The target is the flagellar biosynthesis protein FlgN from Gammaproteobacteria, possibly just one domain of it: MIEPSLILSLLNKQQEHLQVLLSLLKSELAAISSRDVERLDQGCVSKVQQLELIQQLDQQISELPQLAELKNQSWFSDAVSQLDNLLEQCKEQNEVNRQSVEQSQLVVERFKHEILQNRGKAGLTYTAKGKPAVDSIGKGIKA

The starting binder is a nanobody, numbered sequentially along its chain: EVQLVESGGGLVQAGGSLRLSCVASGINIRINRMAWYRQPPGNERDWVATIKKPFKLYADSVKGRFTVSRDNAKNTLYLQMNSLEPEDTATYYCWDEDNKIWGQGTLVTVSS

The two are predicted to dock like this:
Amino acid sequence: MIEPSLILSLLNKQQEHLQVLLSLLKSELAAISSRDVERLDQGCVSKVQQLELIQQLDQQISELPQLAELKNQSWFSDAVSQLDNLLEQCKEQNEVNRQSVEQSQLVVERFKHEILQNRGKAGLTYTAKGKPAVDSIGKGIKA
Amino acid sequence: EVQLVESGGGLVQAGGSLRLSCVASGINIRINRMAWYRQPPGNERDWVATIKKPFKLYADSVKGRFTVSRDNAKNTLYLQMNSLEPEDTATYYCWDEDNKIWGQGTLVTVSS
Repeated sequence: MIEPSLILSLLNKQQEHLQVLLSLLKSELAAISSRDVERLDQGCVSKVQQLELIQQLDQQISELPQLAELKNQSWFSDAVSQLDNLLEQCKEQNEVNRQSVEQSQLVVERFKHEILQNRGKAGLTYTAKGKPAVDSIGKGIKA
Repeated sequence: EVQLVESGGGLVQAGGSLRLSCVASGINIRINRMAWYRQPPGNERDWVATIKKPFKLYADSVKGRFTVSRDNAKNTLYLQMNSLEPEDTATYYCWDEDNKIWGQGTLVTVSS
């Protein structure tokens, strides 16, 4: 019964946040490959900010009074699955970056702090699956 | 002057297909939240489909049979309707959510 117009702006905003995160992760790989420590530091600050935006919007959606009804709508599940797919792309890129940092033996202290585990939030909290993949991004890069 | 004008409705037999068009004038719909609604005879307007890149969203009753799309060069929203059923009989309306504008509607009649 609930139509998309009620929530579509929030879903679009989250899609945009995830796209920015994916772009930051791809730029991070380039910085690792070129051993550009200043670019890595700047990128890590941006990643943390982006993860906070994603987490805040995820919480905002999860607190909607209409959430229980939204979860029964197949169009909402379809939209969330697209966001989950984009998050999975982020996790895959983060794992590539983690391996690249390890092989290059870069010592970047901010990677430890910037690979934050989004506990309970690695999967979007409003998905029907309910099972978080919470540790993937948070464990990707360690110094 | 801002208008949405639907076309492509008509009489079709069950199992058939139709493509509806919604041509926008006076506004650019390229990035707008656009939707199709339908009003069955004697009933209220029901949501059918919404498009806002990257999302294309459908009501359960039409999912898998209908496809919403847009052609930015023609400033036109489309609804491709396949495997039509008599329950799809309705006046179909184009809706621009961002500008709060309805089209005039196009009648689709699906005979059994």

All structures and effects on binding described here are a computational model's best guesses, and none has been measured.

## Mutant 1: P54Y

P54 sits in the nanobody's CDR2 loop, where it rests against Q15 on a target helix. Replacing it with tyrosine is predicted to impair binding severely. The model can no longer place the nanobody with confidence, so there are no new contacts to explain the loss. The mutation both adds bulk and frees the backbone from proline's ring, and the result tells us only that this sequence takes the change badly.

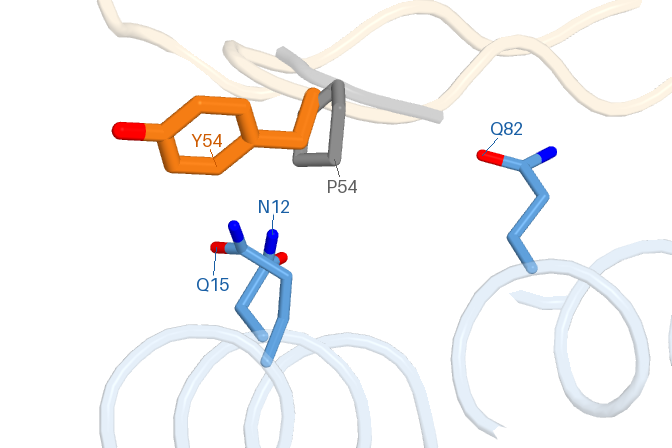
P54Y laid onto the parent's pose near target N12, Q15 and Q82, with the old side chain in gray, the new one in orange and target residues in blue. Here and below, any dashes link polar atoms that lie close in one sampled model; a bond that most other predictions lack is treated as absent in the text.

## Mutant 2: R33D

In CDR1, the binder's R33 lies against the target's L8. The R33D mutant is a much poorer predicted binder, with no reliable docked position. Aspartate reverses the charge, and a carboxylate may be costly to shield from water beside a leucine.

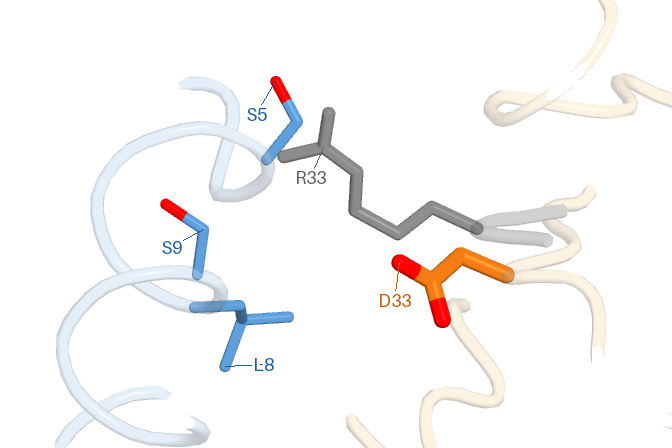
R33D with target S5, L8 and S9.

## Mutant 3: K56I

K56 belongs to CDR2 but makes no consistent contact with the target. Changing it to isoleucine is predicted to weaken binding sharply, and the binding mode becomes uncertain. Contacts do not account for this. Its neighbors F55 and L57 both touch the target, so a β-branched residue between them might disturb how the loop presents them.

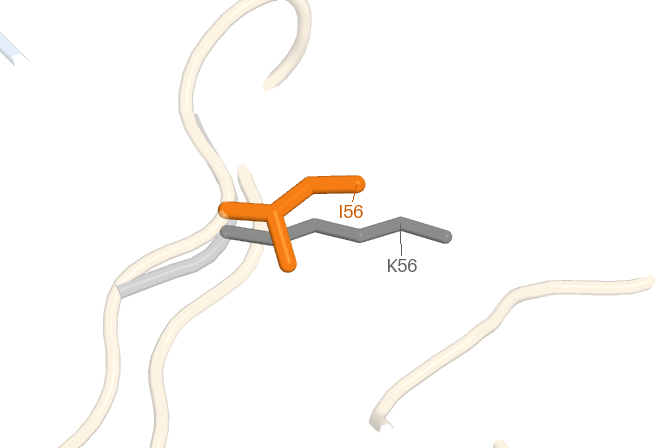
K56I, with no target residue near enough to draw.

## Mutant 4: Y58V

The binder's Y58, at the end of CDR2, only grazes the target's W75. With valine here, the nanobody is a poorer predicted binder. V58 keeps the same faint contact, so the cause is not evident at the interface. Tyrosine may help support the nanobody's own structure.

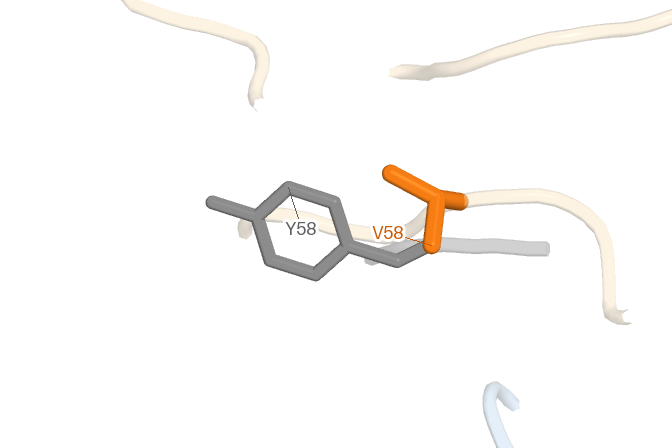
Y58V, with no target residue within drawing range.

## Mutant 5: F55L

F55 in CDR2 reaches across two target helices, touching L8, L11, N12 and Q15 on one and A79, Q82 and L83 on the other. F55L is predicted to impair binding greatly, and the model finds no convincing arrangement for the complex. Leucine is still hydrophobic, but it probably cannot fill this groove as a broad, flat ring does.

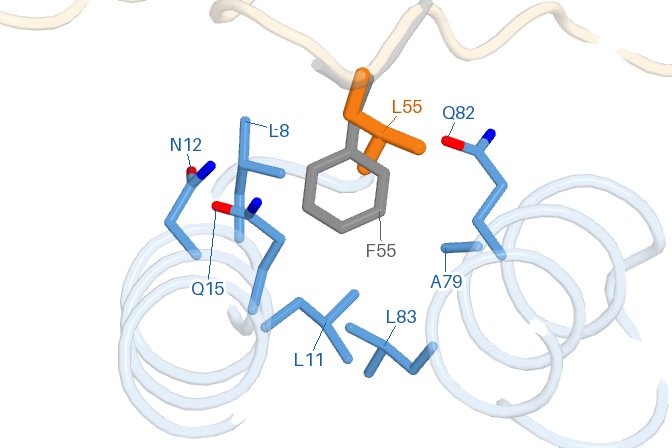
F55L laid onto the parent's pose among target L8, L11, N12, Q15, A79, Q82 and L83.

## Mutant 6: L57N

The binder's L57, also in CDR2, nestles against the target's P4 and W75. Asparagine in its place gives a far poorer predicted binder that the model cannot dock reliably. Proline and tryptophan offer a largely nonpolar surface, which likely suits leucine better than an amide in need of hydrogen bonds.

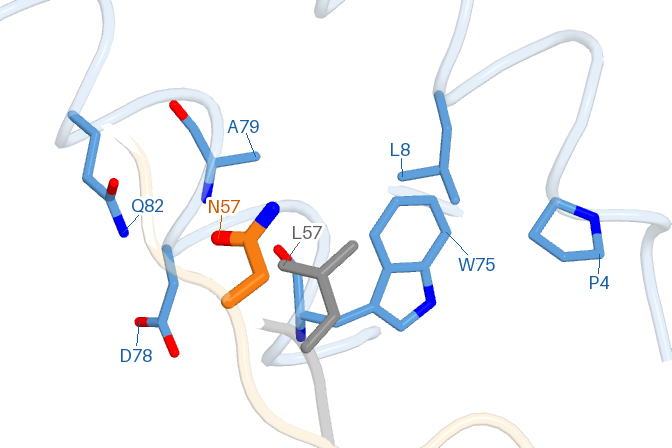
L57N with target P4, L8, W75, D78, A79 and Q82.

## Mutant 7: F55M

This mutation puts methionine in place of the binder's F55, the ring lodged between the target helices that carry L11 and L83. Predicted binding falls steeply, and no trustworthy pose emerges. Methionine is long and adaptable, but it is also narrow. Together with the leucine result, this suggests that the groove needs shape as well as hydrophobicity.

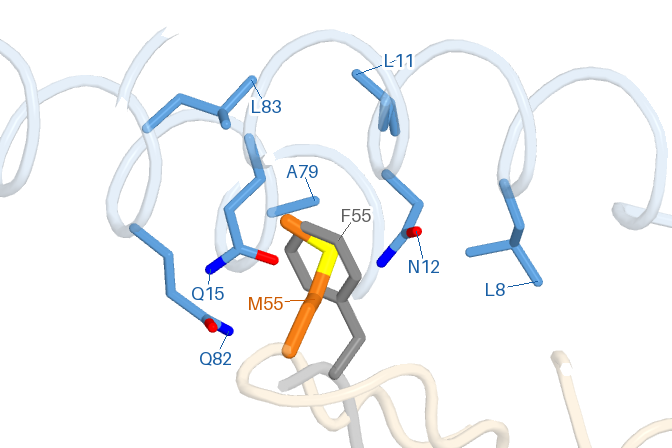
F55M among target L8, L11, N12, Q15, A79, Q82 and L83.

## Mutant 8: L57V

Here the binder's L57, which meets target P4 and W75, becomes valine. The mutation is predicted to impair binding heavily, leaving the nanobody's placement in doubt. Valine keeps the nonpolar character but is one carbon shorter and branches next to the backbone. It may simply fail to reach the surface that leucine covers.

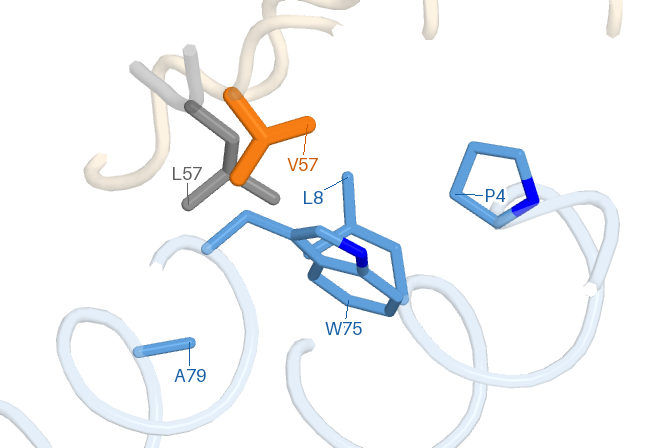
L57V with target P4, L8, W75 and A79.

## Mutant 9: R33W

R33W trades the CDR1 arginine beside the target's L8 for tryptophan. This mutant is a far poorer predicted binder, again without a dependable pose. An aromatic ring might seem a natural partner for leucine, but the rigid indole may be too bulky for the space next to this helix.

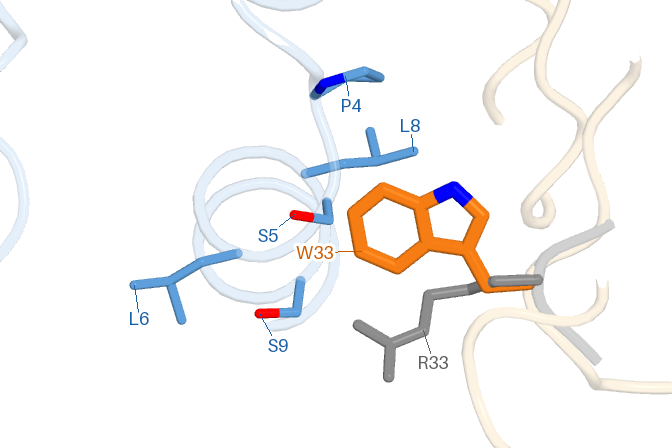
R33W with target P4, S5, L6, L8 and S9.

## Mutant 10: K53P

K53 in CDR2 contacts the target through a backbone hydrogen bond to N12. Swapping it for proline leaves predicted binding about the same, and the mutation is not kept. P53 retains the hydrogen bond. The lysine side chain apparently contributes little, and the loop seems able to accept proline's restricted geometry here.

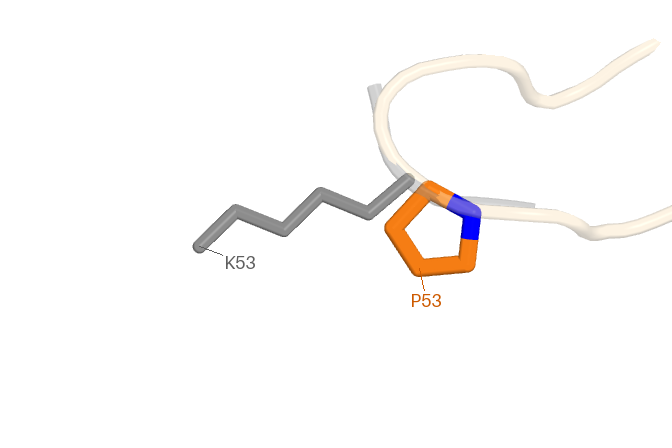
K53P, with no target residue close enough to show.

## Mutant 11: Y58H

Histidine now replaces the binder's Y58, which brushes the target's W75. Y58H is predicted to impair binding. H58 still skims W75, but contacts shift elsewhere. The binder's L57 picks up target L8 and its K63 meets S74, while K52 loses L8 and K53 loses its backbone hydrogen bond to N12. As with valine, the effect looks indirect, perhaps because tyrosine helps position CDR2.

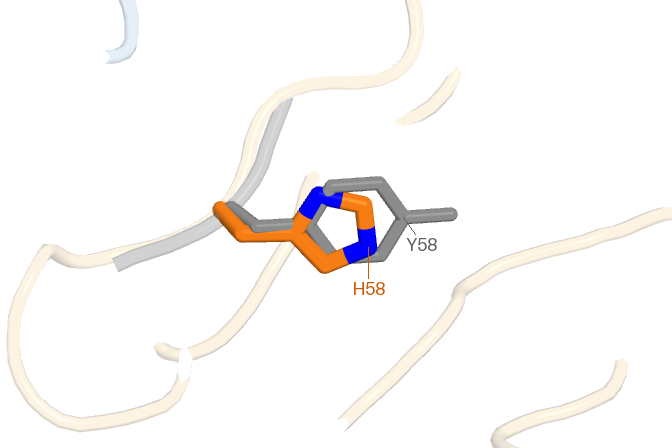
Y58H, with no target residue near enough to appear.

## Mutant 12: R33S

The parent sequence is still the starting design, with R33 leaning on the target's L8. Shortening this residue to serine is predicted to improve binding, and the mutant becomes the parent sequence. S33 makes only glancing contact with L8, so no added interaction explains the gain. A small, neutral residue may relieve crowding without bringing in a charge, which would also fit the aspartate and tryptophan results.

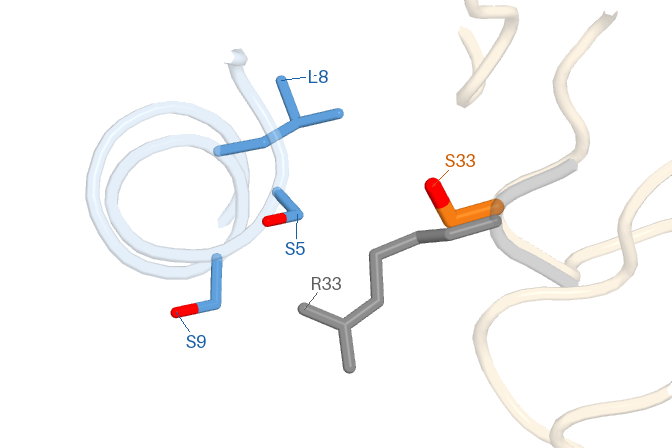
R33S with target S5, L8 and S9.

## Mutant 13: F55V

On the new parent sequence, valine replaces F55, whose ring spans the target groove lined by L8, L11, A79 and L83. The result is a much poorer predicted binder with no well-defined placement. Valine is smaller than leucine or methionine and presumably leaves even more of the groove empty.

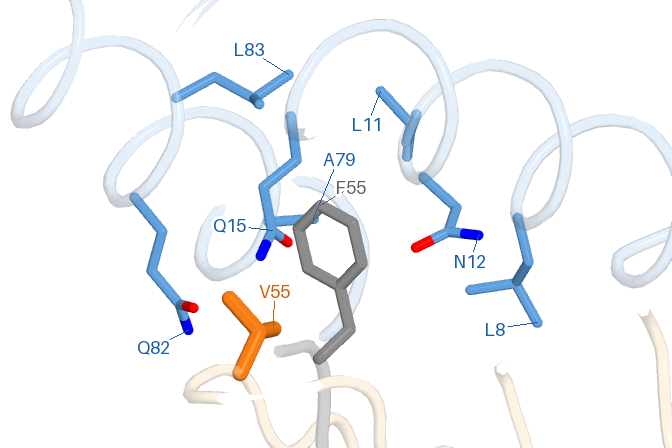
F55V among target L8, L11, N12, Q15, A79, Q82 and L83.

## Mutant 14: P54Y

P54Y is now made in the parent sequence carrying S33, where the proline still touches the target's Q15. This time it is predicted to improve binding, and it is carried forward. Y54 lies along target N12, Q15, E16 and Q19 and forms backbone hydrogen bonds with N12 and Q82, while the binder's K53 gives up its own bond to N12.

Tyrosine plausibly suits this polar helix face because its ring can cover the long side chains while its hydroxyl stays compatible with water. This mutant differs from the first only at position 33, so the predicted benefit depends on that background. The contacts do not reveal why.

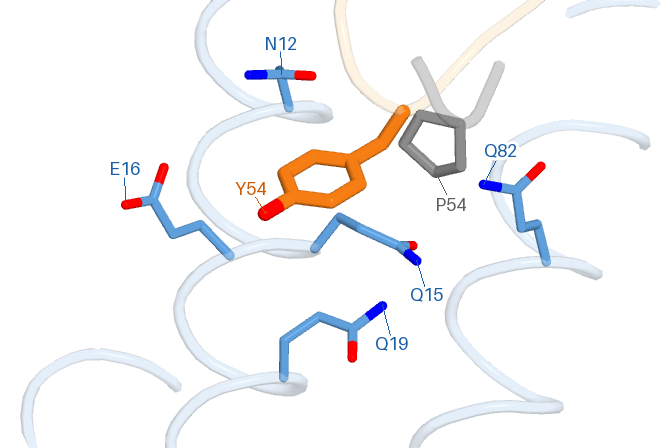
P54Y with target N12, Q15, E16, Q19 and Q82.

## Mutant 15: K52S

K52 in CDR2 lies against the target's L8 and N12. The K52S mutant is a better predicted binder and takes over as the parent sequence. S52 still touches L8 and now forms a hydrogen bond with N12. Elsewhere, Y54 loses its backbone bond to N12, F55 loses contact with L8, and E97 in CDR3 no longer meets target S5. A short hydroxyl side chain may pair with the asparagine more neatly than a long, charged lysine, enough to offset those losses.

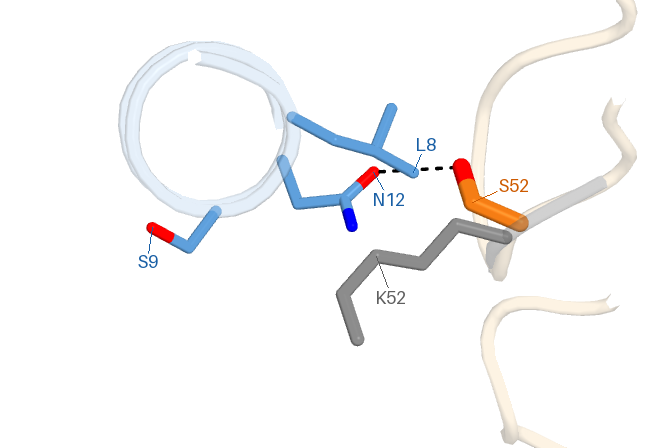
K52S with target L8, S9 and N12.

## What the predictions favor

The best design carries R33S, K52S and P54Y. It is a far better predicted binder than the starting nanobody, and its interface is modelled with confidence.

Final sequence: EVQLVESGGGLVQAGGSLRLSCVASGINIRINSMAWYRQPPGNERDWVATISKYFKLYADSVKGRFTVSRDNAKNTLYLQMNSLEPEDTATYYCWDEDNKIWGQGTLVTVSS

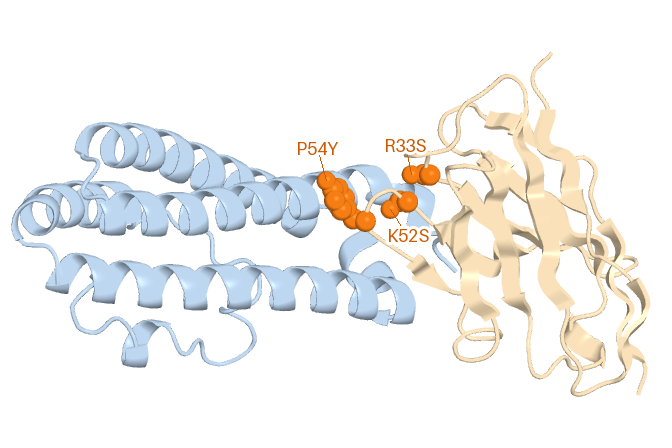
The whole final complex, with the target in pale blue, the binder in pale orange and the side chains that differ from the start as orange spheres.

CDR2 carries much of the interface. The predictions favor phenylalanine at binder position 55, between the target's helices, and leucine at 57, against P4 and W75. They favor serine at 52 to hydrogen bond with target N12, and serine at 33 near L8. With S33 in place, tyrosine at 54 extends the interface along the helix to Q19.

The framework supplies the rest, although none of its contacts was tested by mutation. Y37 hydrogen bonds with target E3, and W47 covers M1, E3, P4 and W75. D60 and K63 both hydrogen bond with target S74, and K63 forms a salt bridge with D78.

The predictions argue against aspartate or tryptophan at 33, nonaromatic substitutes at 55, shorter or polar residues at 57, and Y54 combined with R33. They also favor keeping K56 and Y58, which hardly meet the target but may hold the loop in the shape that this surface needs.